Student: A phenylalanine stands out on the strands that form this site on CsgC, the curli assembly protein from Alcanivorax nanhaiticus. Here is the target: MPAISDTPHCTLHILQDATDSLHRYQLALECKETGGHIRYELQVTRKGKSGTSQAGQSGTTMIDSDHLLLGNVKINLQAADTVLVTGMVRDADEQIIAEAFQEFSVQ

And here is the starting binder, a helical miniprotein of 66 residues: NVARLYRRMRRMLKRLPPSPDIERLAKLVERIFNDPGMSDAEKMFMLRQVARVLEFAEERHRRRQQ

In silico complex, binder last:
Amino acid sequence: MPAISDTPHCTLHILQDATDSLHRYQLALECKETGGHIRYELQVTRKGKSGTSQAGQSGTTMIDSDHLLLGNVKINLQAADTVLVTGMVRDADEQIIAEAFQEFSVQ
Amino acid sequence: NVARLYRRMRRMLKRLPPSPDIERLAKLVERIFNDPGMSDAEKMFMLRQVARVLEFAEERHRRRQQ
């Protein structure tokens, strides 16, 4: 049998929802192949009138489904705040297999 | 210094294959660097977060070149 690619194909998305001023951010990892351990980082950087701040989470887990939710960062935001959300996933060999970023503005 | 970080990030962006995500990163870098409402300290803080994403993309690209 011919050799198969040694790197899983994964796509990372940033999910956001809000209730009033409370915003929640998570990563969604979708991979064509399951199995193996990953390490993820989710960072949320806020720029408001009074300055900047950051909240983040990291962890490890197994890819045991084709859709994995990672992290759960909750932050209260005010009108005119901007937010930069970044995400990264590494496999067991510390190779980066997916990354994502998105900017959000608060109305 | 903000200008030095900005030039470094511009060089990283040039080394990466063009893609919609890389174009979005490039535009974000320009918006932050040129934002008149941010102090230099705020620009440094924000640009460093974007630089982490660029470093991830560059690391992944380099491994595919091996």

Tutor: The structures are models, and every effect on binding is calculated rather than measured. That phenylalanine is the target's Phe101, covered by Arg24, Leu25 and Leu28 from the binder's second helix. The binder's third helix lies across the neighbouring strands.

Student: The first round changes the binder's Glu42 to Pro, Gln49 to Asn and Arg52 to Ser. Say whether that raises binding.

Tutor: It doesn't; predicted binding falls sharply, with no reliable pose. Glu42 and Arg52 had formed salt bridges with the target's Lys47 and Glu41, and Gln49 a hydrogen bond with its Gln54. Removing both charges may hurt, as may proline in a helix, but their shares can't be separated.

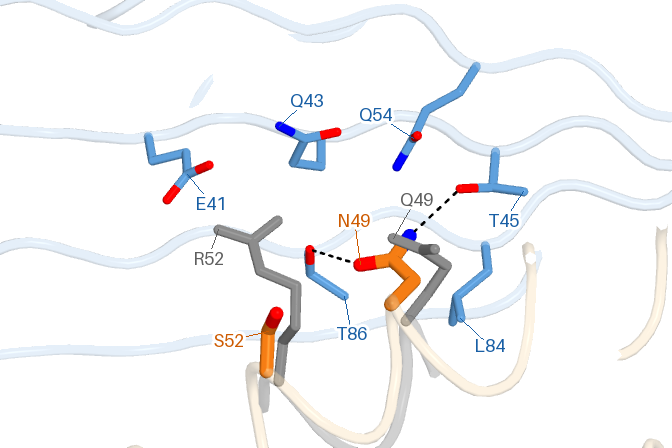
Gln49 to Asn and Arg52 to Ser near the target's Glu41, Thr45 and Gln54, with old side chains gray, new ones orange and target residues blue. Only one of the repeated predictions is pictured each time, with dashes for its possible hydrogen bonds; the description keeps to bonds found in a majority of the models.

Student: Suppose we changed the binder's Asp21 to Ile. What would happen?

Tutor: Binding would probably weaken. Asp21, in the second helix, only grazes the target's Phe101, and the variant has no dependable pose. So faint a contact hardly explains the loss.

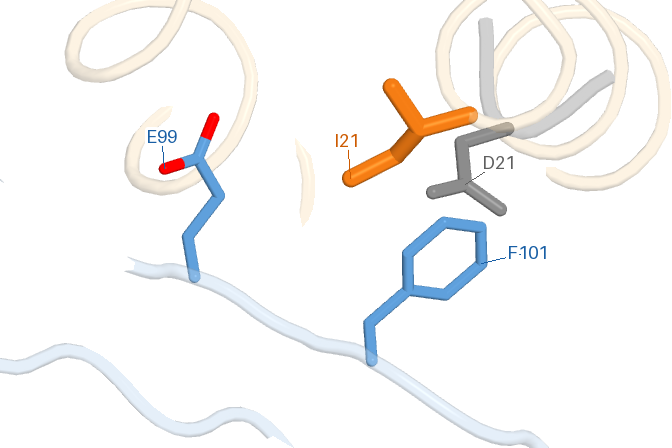
Asp21 to Ile beside the target's Glu99 and Phe101.

Student: Tighter or looser after changing its neighbour Pro20 to Glu?

Tutor: Tighter, in the model, so this becomes the best design so far. Neither residue keeps contact with the target. Glutamate near the start of a helix can stabilise it, so the benefit may be indirect.

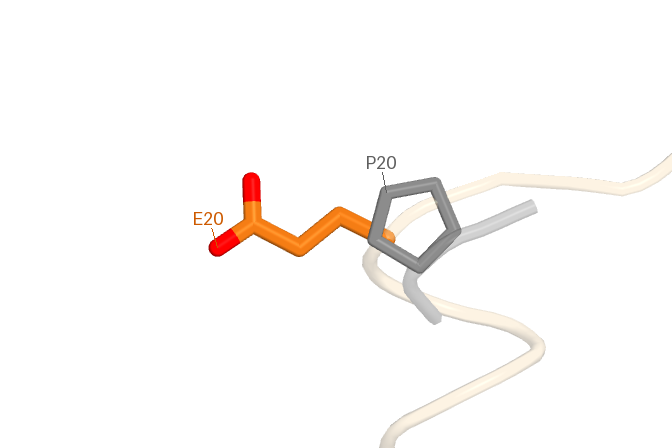
Pro20 to Glu, with no target residue near enough to show.

Student: Say whether Leu25 to Tyr, Val53 to Gly and Arg60 to Gly raise binding.

Tutor: They don't; the prediction is far weaker, with no trustworthy pose. Leu25 and Val53 both rested against the target's Phe101, Val53 also against Thr86. Arg60 lay along its Ile96 and Ile97 and paired with Glu99. Glycines remove those side chains and tend to loosen a helix, while tyrosine may crowd the ring.

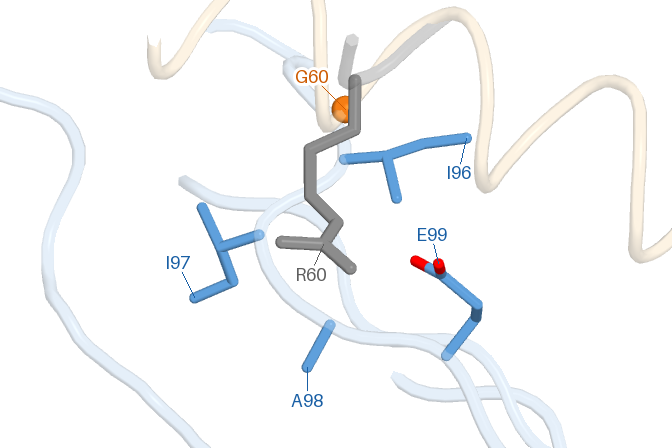
Arg60 to Gly, overlaid on the earlier pose, by the target's Ile96, Ile97 and Glu99.

Student: Suppose we introduced Leu25 to Phe, Leu28 to Gln and Gln49 to Leu.

Tutor: Binding would probably weaken greatly, and the pose is uncertain. Both leucines covering the target's Phe101 change, one growing and one turning polar, while position 49 can no longer hydrogen-bond to its Gln54. A disturbed hydrophobic patch is plausible, though unproven.

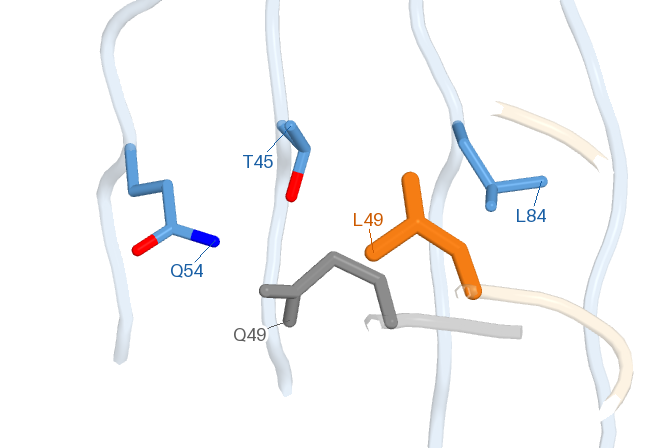
Gln49 to Leu near the target's Thr45, Gln54 and Leu84.

Student: Tighter or looser after Gln49 to His, Phe56 to Lys and Glu59 to Asp?

Tutor: Much looser, by prediction, with no settled pose. Phe56 sat against the target's Met88, Ile96 and Glu99, so lysine brings charge to a largely greasy patch. Aspartate may fall short of the target's Arg90, Glu59's partner, and histidine may not reproduce Gln49's bond. Any of these could contribute.

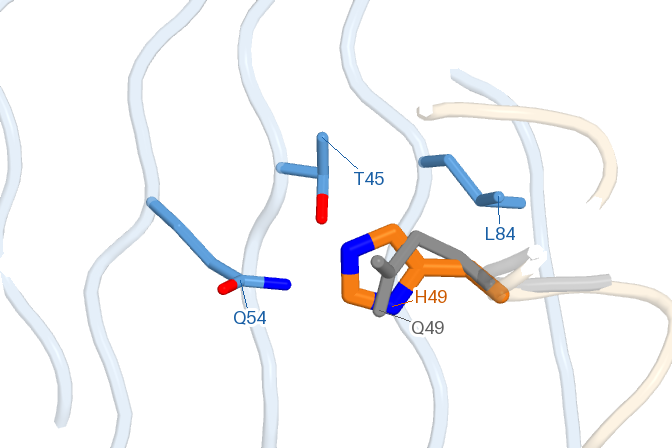
Gln49 to His, overlaid on the earlier pose, near the target's Thr45, Gln54 and Leu84.

Student: Say whether Arg60 to Tyr alone raises binding.

Tutor: It doesn't; computed binding drops steeply and the pose becomes unreliable. Arginine seems to do double duty, laying its long stem along the target's Ile96 and Ile97 while its charged tip meets Glu99. A rigid, neutral ring cannot make that salt bridge.

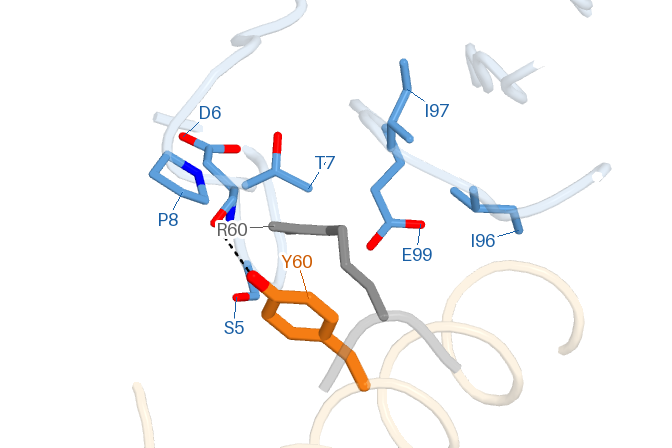
Arg60 to Tyr by the target's Ile96, Ile97 and Glu99.

Student: Suppose we made Lys14 to Arg, Phe45 to Ile and Arg48 to Gln.

Tutor: Binding would likely improve, and all three are carried forward. The binder's positions 14 and 48 make no lasting target contact. Its Phe45 touched the target's Thr45, Thr52 and Gln54, whereas isoleucine keeps only Gln54. Meanwhile the binder's Gln49 trades its bond to Gln54 for bonds to the target's Thr45 and Gln43 backbone. Perhaps the smaller neighbour lets it settle differently.

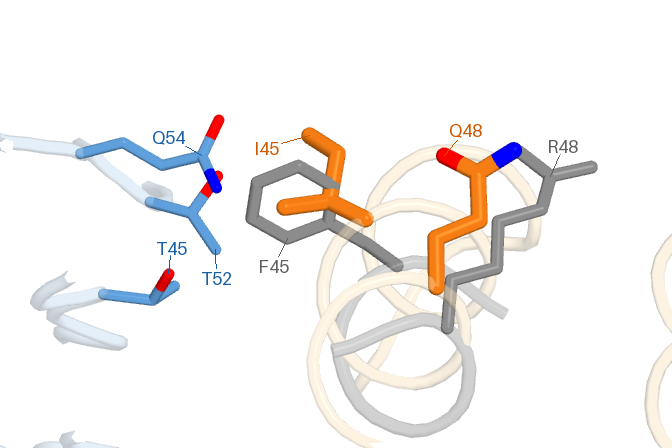
Phe45 to Ile and Arg48 to Gln near the target's Thr45, Thr52 and Gln54.

Student: Tighter or looser after Arg31 to Lys and Phe56 to Met?

Tutor: Tighter, as modelled, and both stay. Lysine preserves the salt bridge to the target's Glu103 and also nestles against it. Flexible methionine still meets the target's Met88, Ile96 and Glu99, though it loses the ring's contact with Arg90. Which replacement helps is unresolved, but position 56 evidently needn't be aromatic.

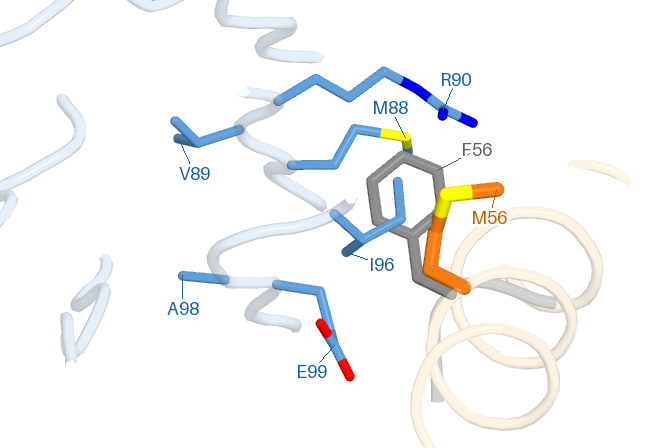
Phe56 to Met among the target's Met88, Arg90, Ile96 and Glu99.

Student: Say whether Arg60 to Asp and Arg63 to Ala raise binding.

Tutor: They don't; they lower it in the prediction. Aspartate hardly reaches the target's Ile96 and puts negative charge near Glu99, where arginine made a salt bridge. Alanine gives up Arg63's hydrogen bond to the target's Gln95 and only brushes it. This fits a preference for arginine at 60, though both changes may count.

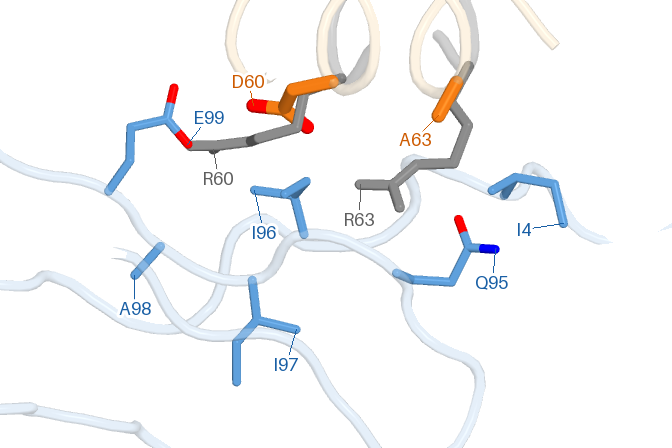
Arg60 to Asp and Arg63 to Ala near the target's Gln95, Ile96 and Glu99.

Student: Suppose we introduced Met46 to Leu, Met56 to Tyr and Arg63 to Ile.

Tutor: Binding would likely improve, making this the best design so far. Leucine keeps the target's Leu84 and adds its Thr45. Tyrosine retains methionine's contacts and gains a hydrogen bond to the target's Glu41. Isoleucine leans on Gln95 without arginine's hydrogen bond. The binder's Glu42 loses its bridge to Lys47, so the added contacts may outweigh the polar ones lost.

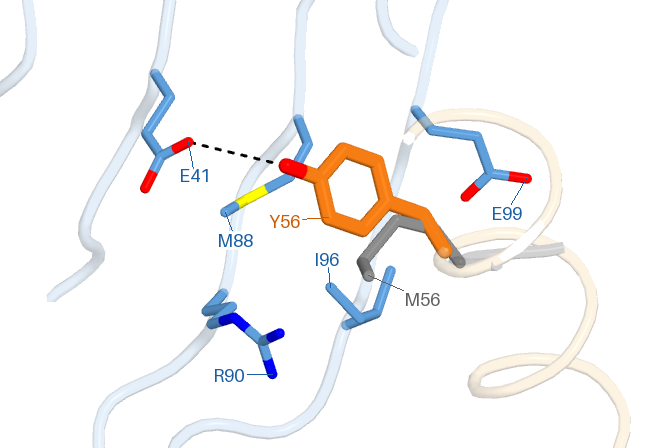
Met56 to Tyr among the target's Glu41, Met88, Ile96 and Glu99.

Student: Tighter or looser after Glu42 to Leu and Val53 to Pro?

Tutor: Far looser, the model suggests, and it finds no convincing pose. Glu42 had been resting on the target's Thr52, and Val53 on its Thr86 and Phe101. A mid-helix proline could distort the binding face, although the leucine isn't cleared.

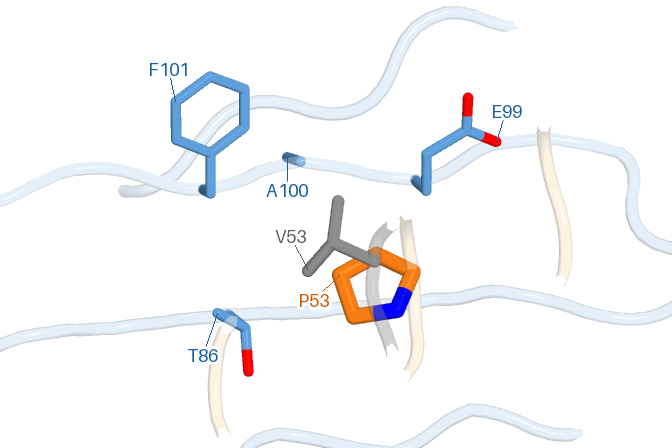
Val53 to Pro, overlaid on the earlier pose, beside the target's Thr86 and Phe101.

Student: Say whether Gln66 to Asn raises binding.

Tutor: It doesn't; predicted binding is flat, and Gln66 stays. This is the binder's terminal residue, and neither amide holds onto the target.

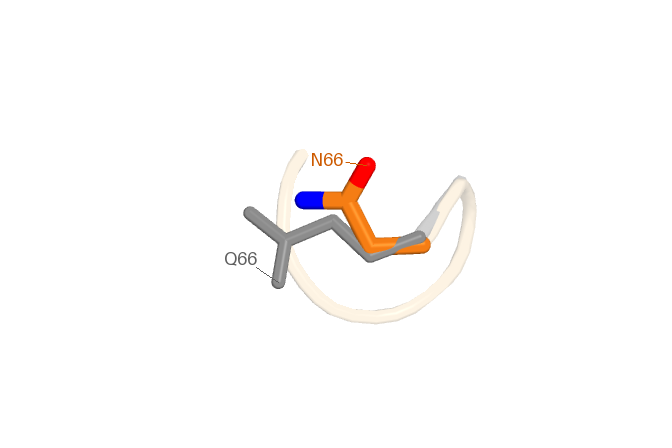
Gln66 to Asn, with no target residue within view.

Student: Suppose we changed Ala57 to Val.

Tutor: Binding would probably weaken. Alanine skims the target's Glu99, while valine presses against it. Some contacts appear elsewhere, and Tyr56 switches its hydrogen bond from the target's Glu41 to Arg90, but the binder's Arg60 leaves Ile97 and its Met38 leaves Lys47. The extra bulk may nudge the third helix out of place.

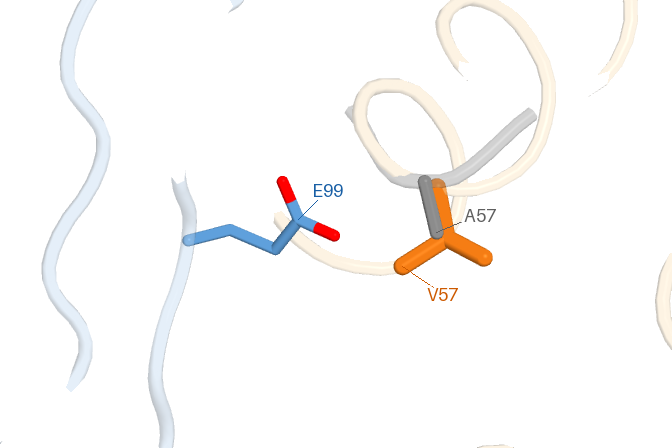
Ala57 to Val beside the target's Glu99.

Student: Tighter or looser after Arg24 to Asn and Glu42 to Arg?

Tutor: Much looser, as computed. Asparagine still touches the target's Phe101 but loses arginine's hydrogen bond to its backbone. Arg42 gains bonds to the target's Thr52 and Gly48 backbone, yet brings positive charge against Lys47. Either the lost bond or that repulsion could outweigh the gains.

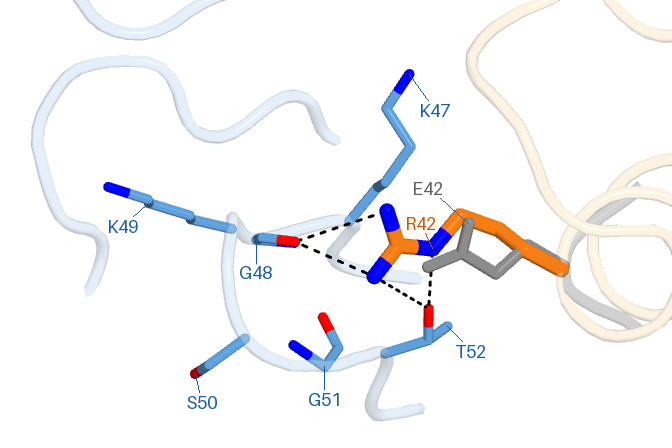
Glu42 to Arg near the target's Lys47, Gly48 and Thr52.

Student: Say whether Gln49 to Ala, Tyr56 to Ala and Arg64 to Ala raise binding.

Tutor: They don't; modelled binding is about the same, so none is kept. Position 49 loses its hydrogen bonds to the target's Gln43, Thr45, Leu84 and Thr86. Ala56 loses the bond to Glu41 but still meets Met88, Ile96 and Glu99, and the binder's Val53 now reaches Glu99 too. Position 64 is marginal either way. Those bonds may barely repay the cost of shedding water, or the changes may offset one another.

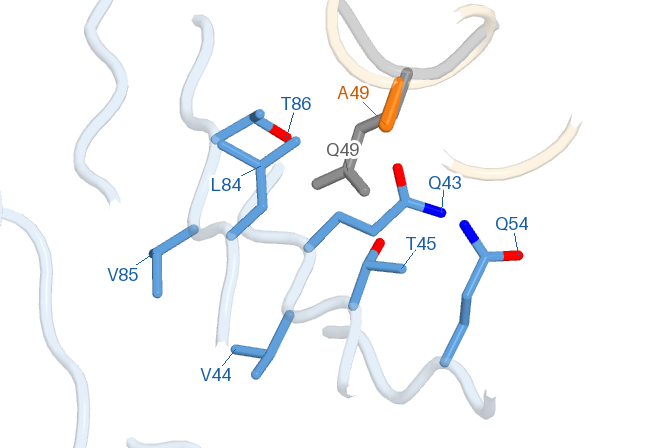
Gln49 to Ala near the target's Gln43, Thr45, Leu84 and Thr86.

Student: Suppose we made Ile45 to Val and Gln49 to Arg.

Tutor: Binding would probably weaken. Valine only brushes the target's Gln54, where isoleucine sat snugly, and arginine makes faint contacts in place of glutamine's hydrogen bonds. Since alanine was tolerated at 49, poor accommodation of arginine or lost packing at 45 seems likelier than those missing bonds alone.

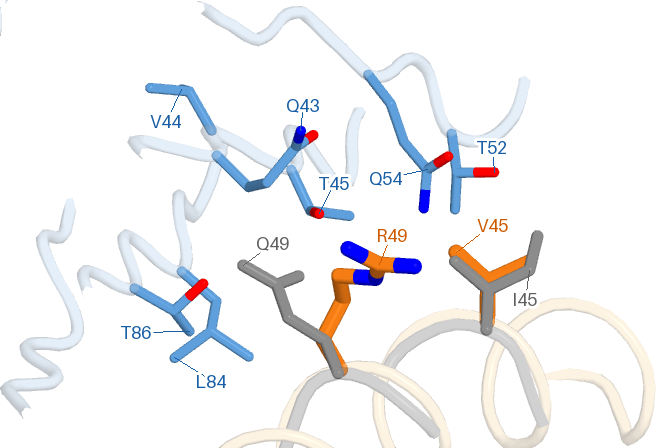
Ile45 to Val and Gln49 to Arg near the target's Gln43, Thr45, Gln54 and Thr86.

Student: Which design comes out best overall?

Tutor: The one from round eleven, with a confidently modelled interface and far stronger predicted binding than the start. It carries Arg14, Glu20, Lys31, Ile45, Leu46, Gln48, Tyr56 and Ile63: NVARLYRRMRRMLRRLPPSEDIERLAKLVEKIFNDPGMSDAEKMILLQQVARVLEYAEERHRIRQQ

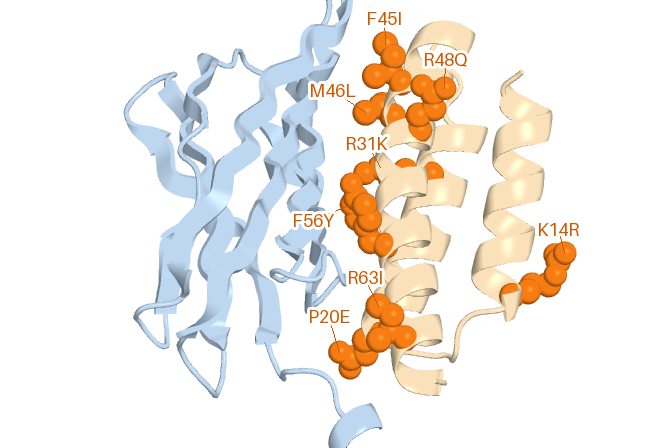
The final complex, target pale blue and binder pale orange, with side chains that differ from the start as orange spheres.

Student: So what does this target want from a binder?

Tutor: The predictions favor surrounding its Phe101 with the binder's Leu25, Leu28 and Val53, with Arg24 bonding to the backbone there. They favor Arg60 along the target's Ile96 and Ile97 and paired with Glu99, with a small Ala57 nearby. Lys31 and Glu59 complement the target's Glu103 and Arg90.

Uncharged side chains appear to suit position 56, over the target's Met88 and Ile96, and medium-sized hydrophobic ones suit 45, 46 and 63. Glutamine fits at 49, though its hydrogen bonds look dispensable. The predictions discourage replacing Arg60, enlarging Ala57 or putting isoleucine at 21. Less certainly, because these came in combinations, they disfavor proline or glycine in the third helix, aromatics at 25, and positive charge at 42, 49 or 56.